# Fitting an antibody to a polar helix of histone H1-like protein Hc1

A helix lined with charged and polar side chains is awkward to grip. Water already satisfies those groups, so a binder must replace the hydrogen bonds it displaces while finding nonpolar surface in small residues and the carbon stems of long ones. That is the problem at this site on the histone H1-like protein Hc1 from Bacteroidales.

The target sequence: MDRRFIAKKEFNLNRFIIYKKKNMNELIAKIKELNEAFMSDAALQIEKGNKAAGTRARKASLELEKLMKEFRKASLEASK

The starting antibody Fv, with heavy and light variable domains: VH: EVQLQESGPSLVKPSQTLSLTCSVTGDSKKIRKWSWIRKFPGNKLEYMGYIFQNGHAYYHPSLKSRISITRDTSKNQYYLQLNSVTTEDTATYYCASGVLEVWGAGTTVTVSS VL: DIVLTQSPATLSVTPGDSVSLSCRASQSVFIFLHWYQQKSHESPRLLIKYAYNLESGIPSRFSGSGSGTDFTLSINSVETEDFGMYFCQQDLGLPYTFGGGTKLEIK

Here is the predicted structure of the unmutated complex.
């Protein structure tokens, strides 16, 4: 097998692996920031009965649900 | 665009309370966390704590007994109070937003007799 | 506390040189490591967030790499406006911490 063909193949595979890692990393960063906001608003509802905080917490939880689905897809794909 | 500006005294006597204000202008609607950081002589940076827009605060453990971070959302202002200061609290104080992507200009506070 | 150790403490270079600044964490911070520049008489400016993401408005000669415990800020072809202090900062673990800084100075 031609060494140049093998080297190009390895280069493209490495770029794809790096792209997958960066996608999962960006997802984890988004999840971390959103989870901080969710936990804070949930606590405010529990501690103070704050209805607006409860609304924000529920909205954040829906966004987290979407991000968790995306994480599961990315995690499964990385395992292949 | 968001801009932050610190204000307060430049000189505080030992044992007094240091009070600083962070005034925020521009569109800060999406920013959920506001931080206070200080820089000591010798270029050492210390993360002092934060407050969420909802009022929940975190304080560095070494400061927890004498620090307070509060906010007034109607004025878009965030406040730092540090009790019982000593000369070791001499520093430049900054407020910053989010993951510290926007910083105020800084205000230098000297604690001296 | 997660200790961030920056090296070297001082880096003396000529404009046009390419340099690498190191930040080592005492335990893993994953990608939650950020780089700041502070010039004399200015506030810190965010350069890189989440280990390698270049902040909007920062020249492309700056880049970041690493994850876990070993992180690098690289400046390709240093310009005269780049001289100043560089700090790394982690926000994975409380209390959030900064490195001791690297001073980039003209040789």
């Amino acid at each position: 097998m031609d060494r140049r063909f093998i080297a190009k193949k390895e280069f493209n595979l490495n770029r794809f692996i790096i792209y997958k890692k960066k996608n999962m990393n960006e997802l984890i960063a988004k999840i971390k920031e959103l989870n901080e906001a969710f936990m804070s608003d949930a606590a405010l509802q529990i501690e103070k009965g704050n209805k607006a905080a409860g609304t924000r917490a529920r909205k954040a939880s829906l966004e987290l649900e979407k991000l968790m689905k995306e994480f599961r897809k990315a995690s499964l794909e990385a395992s292949k | 665009e968001v801009q932050l500006q610190e204000s307060g005294p430049s000189l505080v006597k030992p044992s007094q309370t240091l009070s600083l204000t962070c005034s925020v202008t521009g569109d800060s609607k999406k920013i959920r966390k506001w931080s206070w950081i200080r820089k000591f002589p010798g270029n050492k940076l210390e993360y002092m704590g934060y407050i969420f827009q909802n009022g929940h605060a975190y304080y560095h453990p070494s400061l927890k007994s004498r620090i307070s971070i509060t906010r007034d959302t109607s004025k878009n202002q965030y406040y730092l109070q540090l009790n019982s200061v000593t000369t070791e609290d001499t520093a430049t104080y900054y407020c910053a937003s989010g993951v510290l992507e926007v910083w105020g200009a800084g205000t230098t506070v000297t604690v001296s007799s | 506390d997660i200790v961030l150790t920056q090296s070297p403490a001082t880096l003396s270079v000529t404009p046009g040189d390419s340099v690498s600044l190191s930040c080592r964490a005492s335990q893993s911070v994953f990608i939650f490591l950020h780089w700041y520049q502070q010039k004399s008489h200015e506030s810190p400016r965010l350069l890189i967030k989440y280990a390698y993401n270049l902040e909007s408005g920062i020249p492309s000669r700056f880049s970041g790499s690493g994850s876990g415990t070993d992180f690098t800020l690289s400046i390709n072809s240093v310009e005269t406006e780049d001289f100043g202090m560089y700090f790394c900062q982690q926000d994975l673990g409380l209390p959030y911490t900064f490195g001791g800084g690297t001073k980039l100075e003209i040789k």

Nothing here is measured: every structure and every effect on binding comes from computational prediction. Residues are numbered sequentially along each chain rather than by an antibody scheme. Binder residues are labelled heavy or light, and the rest belong to the target. Each variant is compared with its parent, the best design so far.

## Heavy H56N and light Y96W

Is heavy H56N/light Y96W harmful or helpful? Neither, apparently: predicted binding is about level, and the parent stays.

Heavy His56, in CDR-H2, only grazes Ser40, Ala43 and Glu47, whereas asparagine hydrogen-bonds to the side chain and backbone of Ser40. Light residue 96, in CDR-L3, remains marginal as tryptophan. The new bonds may merely repay the cost of displacing water.

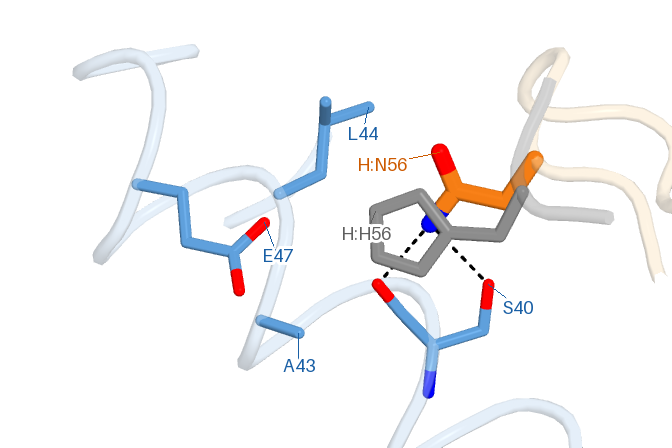
Heavy H56N beside Ser40, Ala43, Leu44 and Glu47, with the old side chain gray, the new one orange and target residues blue. The close-ups each come from a single predicted structure, whose polar contacts are dashed; the text counts only contacts that most of the models share.

## Light I31D/N53T

Is light I31D/N53T bad news for binding? No, the prediction is neutral, and neither edit is kept.

Light Ile31, in CDR-L1, rests against Asn25, and aspartate adds a hydrogen bond to that contact. Light residue 53, in CDR-L2, has no steady partner either way. Meanwhile light Tyr50 loses its hydrogen bond to Glu33, so gain and loss may cancel.

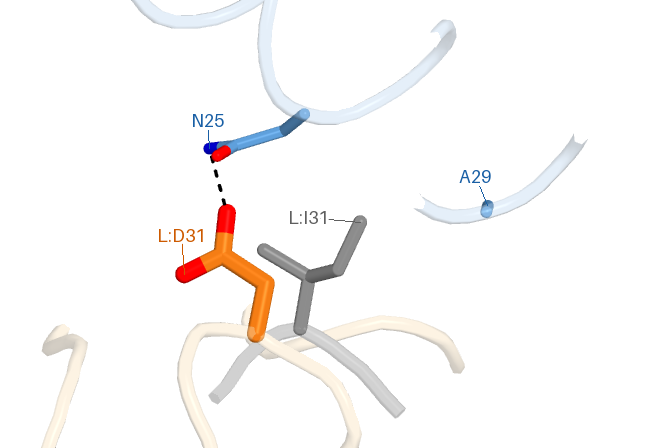
Light I31D near Asn25 and Ala29.

## Light L92I

Is binding impaired by light L92I? No, it is predicted to be preserved, and the parent stands.

Leucine and isoleucine both just brush Lys32 from CDR-L3, probably too lightly for their shapes to matter. Heavy His56 gains contact with Leu44, without evident benefit.

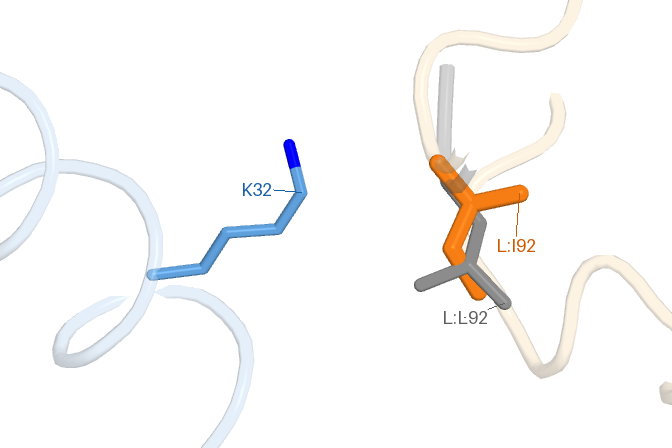
Light L92I next to Lys32.

## Heavy N54S and light F32N

True or false: heavy N54S/light F32N would boost affinity. False; predicted affinity goes down, and the pair is dropped.

In the parent, heavy Asn54 of CDR-H2 hydrogen-bonds to Ser40 and Asp41 and touches Leu44. Light Phe32 of CDR-L1 covers Ile28, Ala29 and Lys32. The variant cannot be placed reliably on the target. Losing the ring's nonpolar cover is a plausible cause, though the edits are not separated.

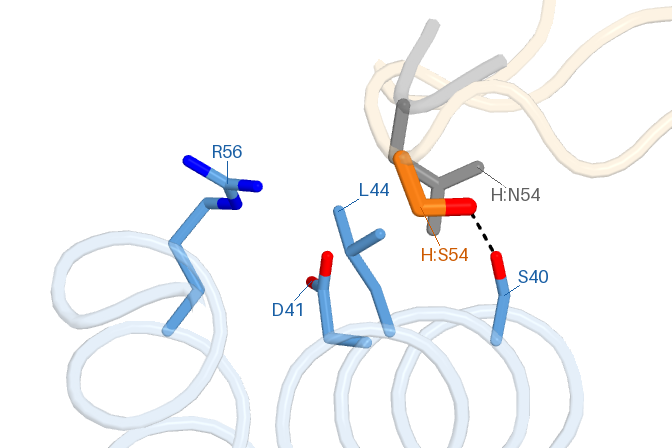
Heavy N54S among Ser40, Asp41, Leu44 and Arg56.

## Light F32S/Y50S

Does light F32S/Y50S leave binding unchanged? No, predicted binding falls, so the parent remains.

Light Phe32 and light Tyr50, of CDR-L2, both lean on Ala29, and the tyrosine also hydrogen-bonds to Glu33. With serines, no dependable binding mode emerges. Alanine's small side chain leaves room for a ring to approach the helix, and serines probably cannot fill that space.

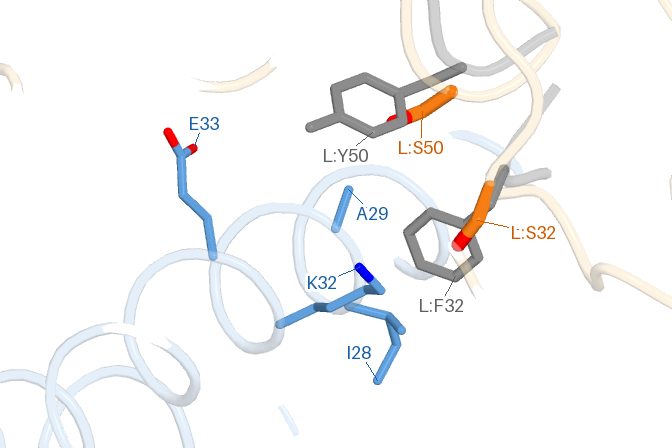
Light F32S/Y50S with Ile28, Ala29, Lys32 and Glu33.

## Light Y52L

Is light Y52L harmful or helpful? Helpful, apparently: predicted binding improves, and this variant becomes the parent.

In CDR-L2, tyrosine touches Lys22 and hydrogen-bonds to Asn25. Leucine gives up that bond but lies against both Lys21 and Lys22, whose carbon stems can suit an aliphatic partner.

The neighbours shift too. Light Ile31 reaches Ile28, light Tyr50 forms a backbone hydrogen bond with Asn25, and light Asn53 bonds to the backbone of Lys22. Light Phe32 lets go of Ile28, and light Tyr50 of Glu33. The smaller side chain seems to let the loop settle better.

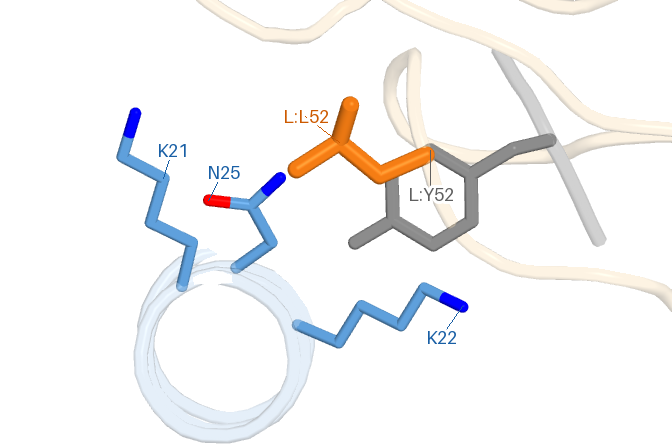
Light Y52L beside Lys21, Lys22 and Asn25.

## Heavy N54T

Is heavy N54T bad news for binding? Yes, predicted binding suffers badly, and the edit is discarded.

Asparagine here engages Ser40, Asp41 and Leu44, while the threonine variant has no trustworthy placement. Threonine can hydrogen-bond too, but it branches right beside the backbone, which may crowd the helix or strain the loop.

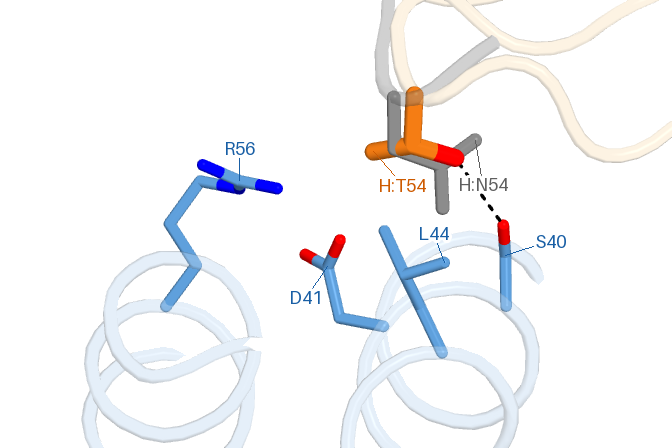
Heavy N54T with Ser40, Asp41, Leu44 and Arg56.

## Heavy S28T and light Y50N

Is binding impaired by heavy S28T/light Y50N? Not at all; it is predicted to be enhanced, and both edits carry forward.

Heavy residue 28, in CDR-H1, makes no steady target contact before or after. Light Asn50 keeps the backbone hydrogen bond with Asn25 but loses the tyrosine's contact with Ala29. That ring is evidently dispensable here, but the contacts do not explain the gain, and neither edit can claim it alone.

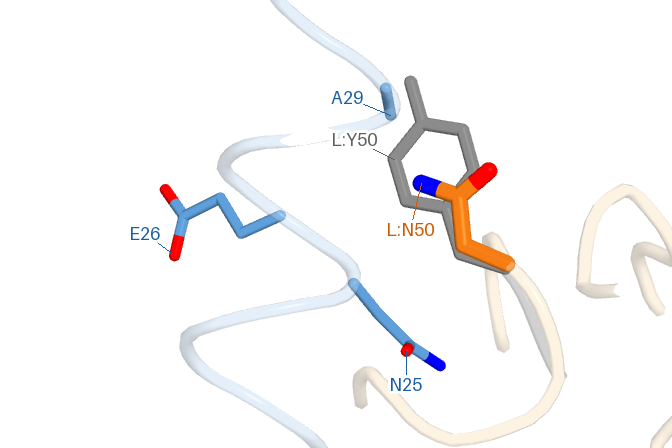
Light Y50N near Asn25, Glu26 and Ala29.

## Heavy V99I and light F30Y/I31V/F32V

True or false: heavy V99I/light F30Y/I31V/F32V would raise affinity. False; predicted affinity drops steeply, and the parent is retained.

Heavy Val99, in CDR-H3, only skims Glu33. Light Phe30, Ile31 and Phe32 together cover Asn25, Ile28, Ala29 and Lys32. The variant's position is unresolved, so blame is uncertain, but the shorter valines may leave gaps in this nonpolar patch.

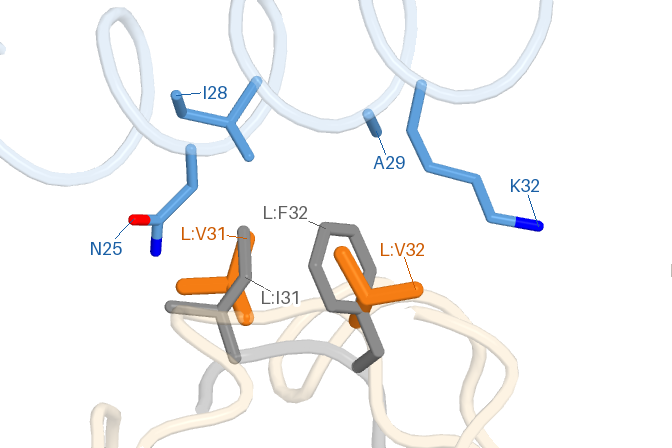
Light I31V/F32V facing Asn25, Ile28, Ala29 and Lys32.

## Light F30L/I31H/L52I/N53S

Does light F30L/I31H/L52I/N53S leave binding unchanged? No, computed binding falls sharply, and none of these edits is kept.

In the parent, light Phe30 and Ile31 meet Ile28, while light Leu52 and Asn53 hold the Lys21 and Lys22 region. No convincing complex forms after the edits. Reshaping both neighbouring patches at once may be more than the interface can absorb.

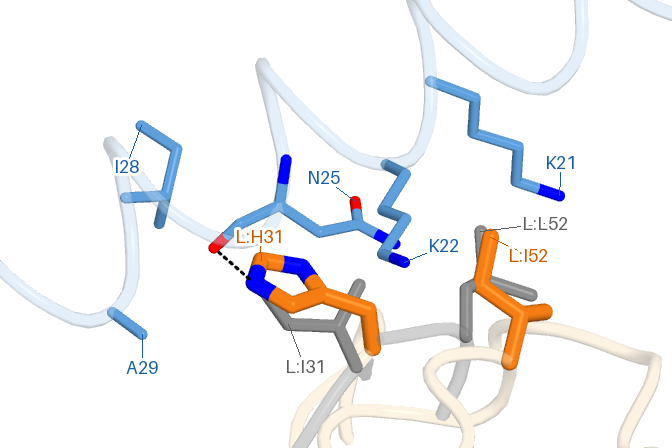
Light I31H/L52I with Lys21, Lys22, Asn25, Ile28 and Ala29.

## Heavy F52M and light F30Y

Is heavy F52M/light F30Y harmful or helpful? Very harmful, the prediction suggests, so the parent stays.

Heavy Phe52, in CDR-H2, spans Glu36 and Ser40, whereas methionine reaches only Glu36. Light Tyr30 keeps Ile28 and adds a hydrogen bond to Asn25, and light Lys49 gains a salt bridge to Glu33. However, heavy His56 loses Leu44, light Ile31 loses Ile28, and light Asn50 loses its bond with Asn25. The added polar links apparently cannot offset a looser fit.

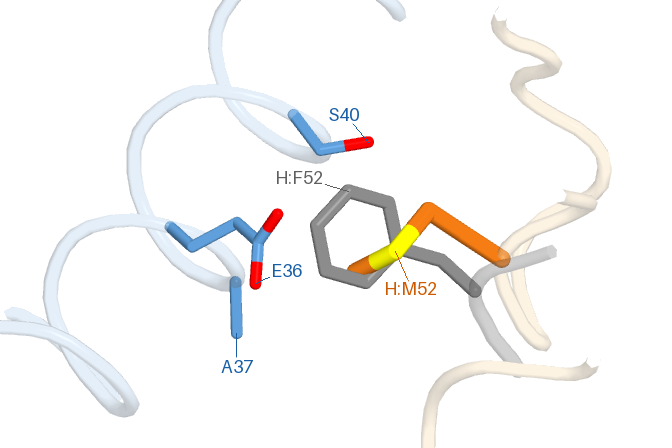
Heavy F52M against Glu36, Ala37 and Ser40.

## Heavy R32H/F52T and light L52D/N53D

Is heavy R32H/F52T/light L52D/N53D bad news for binding? Yes, predicted binding is far weaker, and the set is rejected.

The edits remove heavy Arg32, which forms a salt bridge from CDR-H1 to Glu63, along with the ring over Glu36 and Ser40. Aspartates near Lys21 and Lys22 look complementary, but the parent uses packing and a backbone bond there, and exposed charge pairs often pay little. With no reliable placement, the cause stays open.

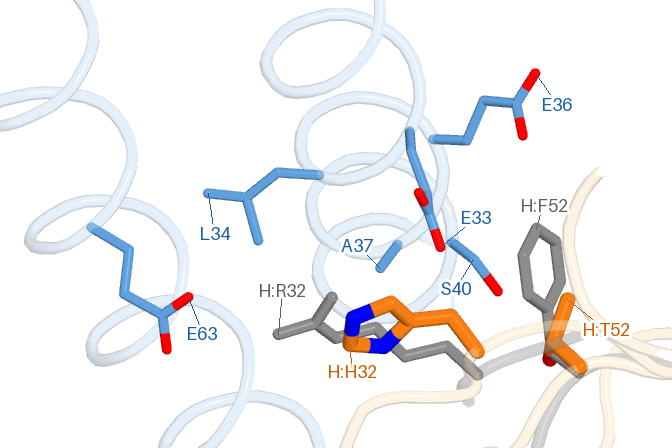
Heavy F52T/R32H laid onto the parent's pose, with Glu33, Leu34, Glu36, Ala37, Ser40 and Glu63.

## Heavy R32Y/K33R/N54S and light I31F

Is binding impaired by heavy R32Y/K33R/N54S/light I31F? No, it is predicted to strengthen, and this variant becomes the parent.

Heavy residue 32 trades its Glu63 salt bridge for a ring lying across Glu33, Leu34 and Ala37. Next door, heavy Arg33 preserves lysine's salt bridge to Glu36. Heavy Ser54 keeps the Ser40 bond and Leu44 contact but loses Asp41. Light Phe31 meets Asn25 and Ile28 as isoleucine does, while light Phe30 releases Ile28.

Heavy Phe52 also extends to Ala37, and heavy Gln53 reaches Arg56. Broader coverage of the helix may explain the gain, though no edit is isolated. Serine is at least tolerated at heavy 54, which casts more suspicion on light F32N in their earlier pairing.

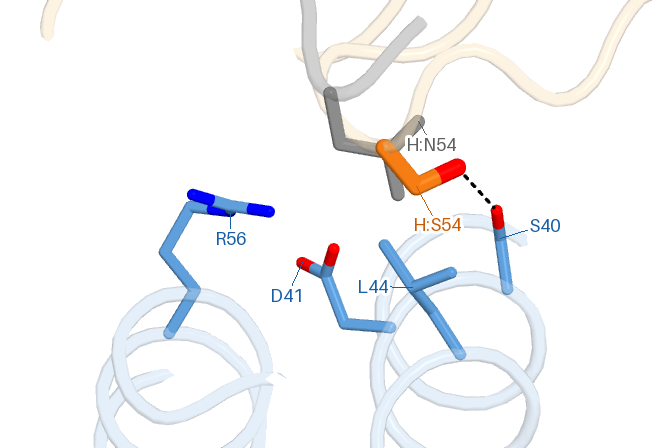
Heavy N54S alongside Ser40, Asp41, Leu44 and Arg56.

## Light L52M/L92N

True or false: light L52M/L92N would boost affinity. False; modelled affinity declines, and the parent is kept.

Methionine touches Lys21 and Lys22 just as leucine does, and light residue 92 has no steady partner in either form. Heavy His56 loses Leu44, far from the lysines. The local contacts offer no clear explanation.

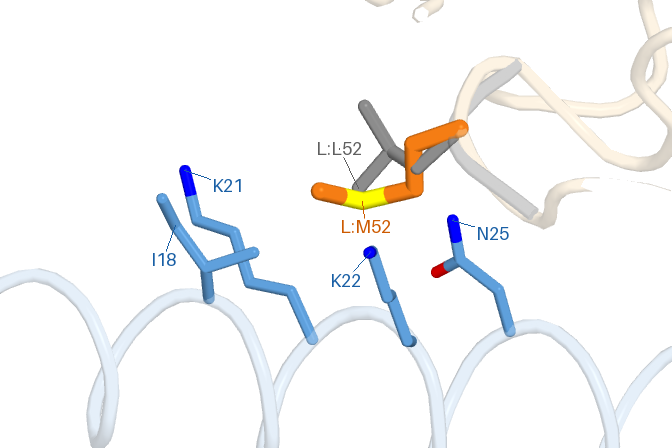
Light L52M near Ile18, Lys21, Lys22 and Asn25.

## Heavy Q53R and light N50H/L52H/N53R

Does heavy Q53R/light N50H/L52H/N53R leave binding unchanged? No, predicted binding plunges, and the edits are dropped.

Heavy Gln53 lies against Arg56 and light Asn53 against Lys22, so each arginine would face a like charge. The histidines replace the residues that meet Asn25 and the lysine stems. Repulsion is plausible, but the variant's placement is too uncertain to confirm it.

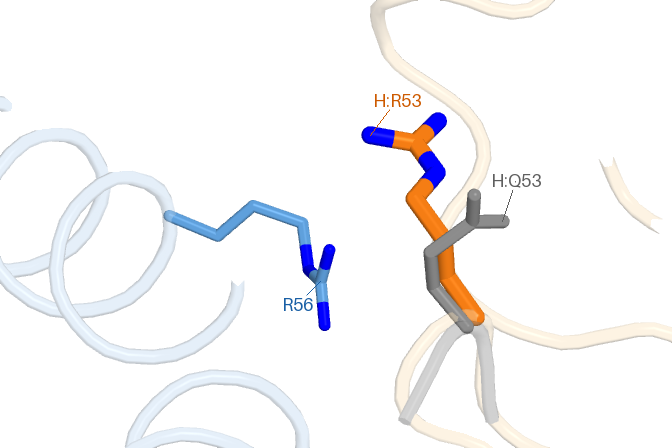
Heavy Q53R laid onto the parent's pose, beside Arg56.

## Light F31L/F32Y/N53S/D91T

Is light F31L/F32Y/N53S/D91T harmful or helpful? Strongly harmful, by prediction, so the parent holds.

Light Leu31 retains Asn25 and Ile28, but light Tyr32 keeps only Lys32, losing Ala29. Light Ser53 switches from Lys22 to a hydrogen bond with Glu26. In CDR-L3, light Asp91 forms a backbone hydrogen bond with Lys32, which threonine merely grazes. Heavy Tyr32 also loses Glu33, and heavy His56 loses Leu44, suggesting that these modest changes loosen both chains' grip.

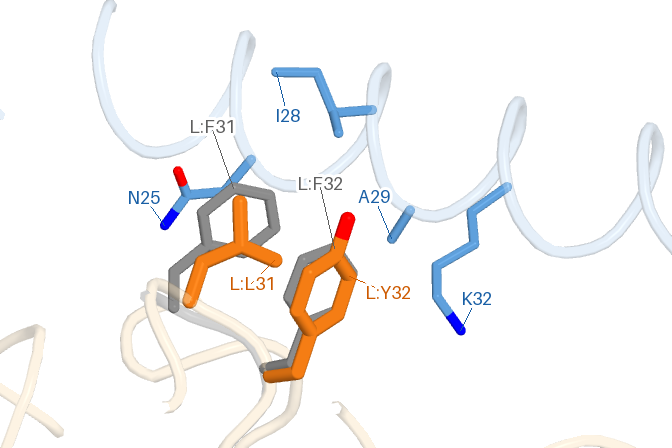
Light F31L/F32Y with Asn25, Ile28, Ala29 and Lys32.

## Heavy R33K/F52A/S54G and light N53W

Is heavy R33K/F52A/S54G/light N53W bad news for binding? Yes, expected binding is much weaker, and the parent stays.

No credible complex emerges. Lysine at heavy 33 bridges to Glu36 in earlier designs, making it a less likely culprit. Alanine removes the ring over Glu36, Ala37 and Ser40, glycine removes the hydroxyl near Ser40, and tryptophan may crowd the spot where light Asn53 bonds to Lys22.

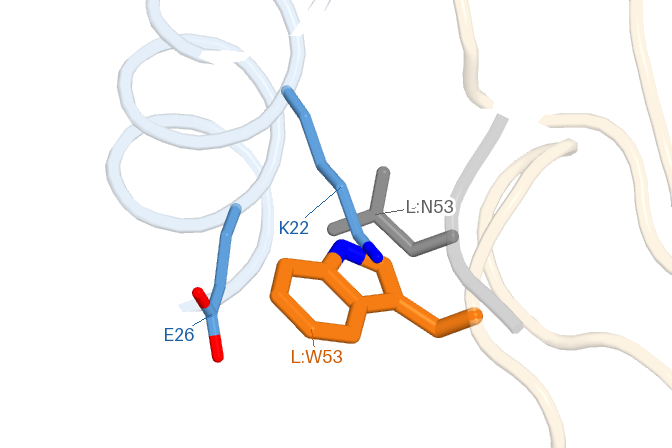
Light N53W next to Lys22 and Glu26.

## Heavy F52L and light F32I

Is binding impaired by heavy F52L/light F32I? Yes, severely in the prediction, and neither edit is kept.

Heavy Leu52 retains Glu36 but loses Ala37 and Ser40, while light Ile32 retains Lys32 but loses Ala29. Heavy Tyr50 gains a hydrogen bond and contact with Glu36, yet heavy Arg33 loses its salt bridge there. Heavy Ser54 shifts from Leu44 toward Asp41, and heavy His56 loses its Ser40 bond. Hydrophobicity alone seems insufficient: flat rings may reach small residues that branched chains miss.

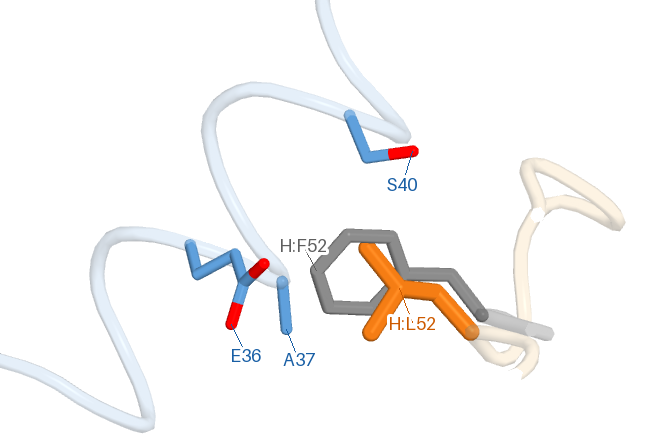
Heavy F52L against Glu36, Ala37 and Ser40.

## What this target wants from a binder

The best design carries heavy S28T/R32Y/K33R/N54S and light I31F/Y50N/Y52L: VH: EVQLQESGPSLVKPSQTLSLTCSVTGDTKKIYRWSWIRKFPGNKLEYMGYIFQSGHAYYHPSLKSRISITRDTSKNQYYLQLNSVTTEDTATYYCASGVLEVWGAGTTVTVSS VL: DIVLTQSPATLSVTPGDSVSLSCRASQSVFFFLHWYQQKSHESPRLLIKNALNLESGIPSRFSGSGSGTDFTLSINSVETEDFGMYFCQQDLGLPYTFGGGTKLEIK

It is predicted to bind far better than the starting design, though its modelled interface is only moderately certain.

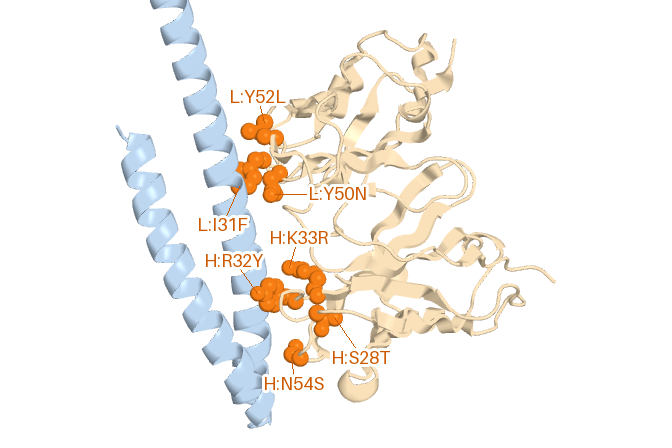
The final complex, with the target pale blue, the binder pale orange and side chains that differ from the start as orange spheres.

The predictions favor rings along the helix: heavy Tyr32 over Glu33, Leu34 and Ala37, heavy Phe52 over Glu36, Ala37 and Ser40, light Phe31 over Asn25 and Ile28, and light Phe32 over Ala29 and Lys32. Every variant replacing heavy Phe52 or light Phe32 fares worse, although always alongside other edits. Against Lys21 and Lys22, leucine at light 52 is preferred to tyrosine.

Around that packing, the favored polar groups are a positive charge at heavy 33 for Glu36, serine or asparagine at heavy 54 for Ser40, and histidine or asparagine at heavy 56. Light Asn50, Asn53 and Asp91 supply backbone-mediated hydrogen bonds with Asn25, Lys22 and Lys32.

The predictions argue against threonine at heavy 54 and, less directly, against shrinking the key phenylalanines, setting positive charge beside Lys22 or Arg56, and giving up close packing for extra polar links.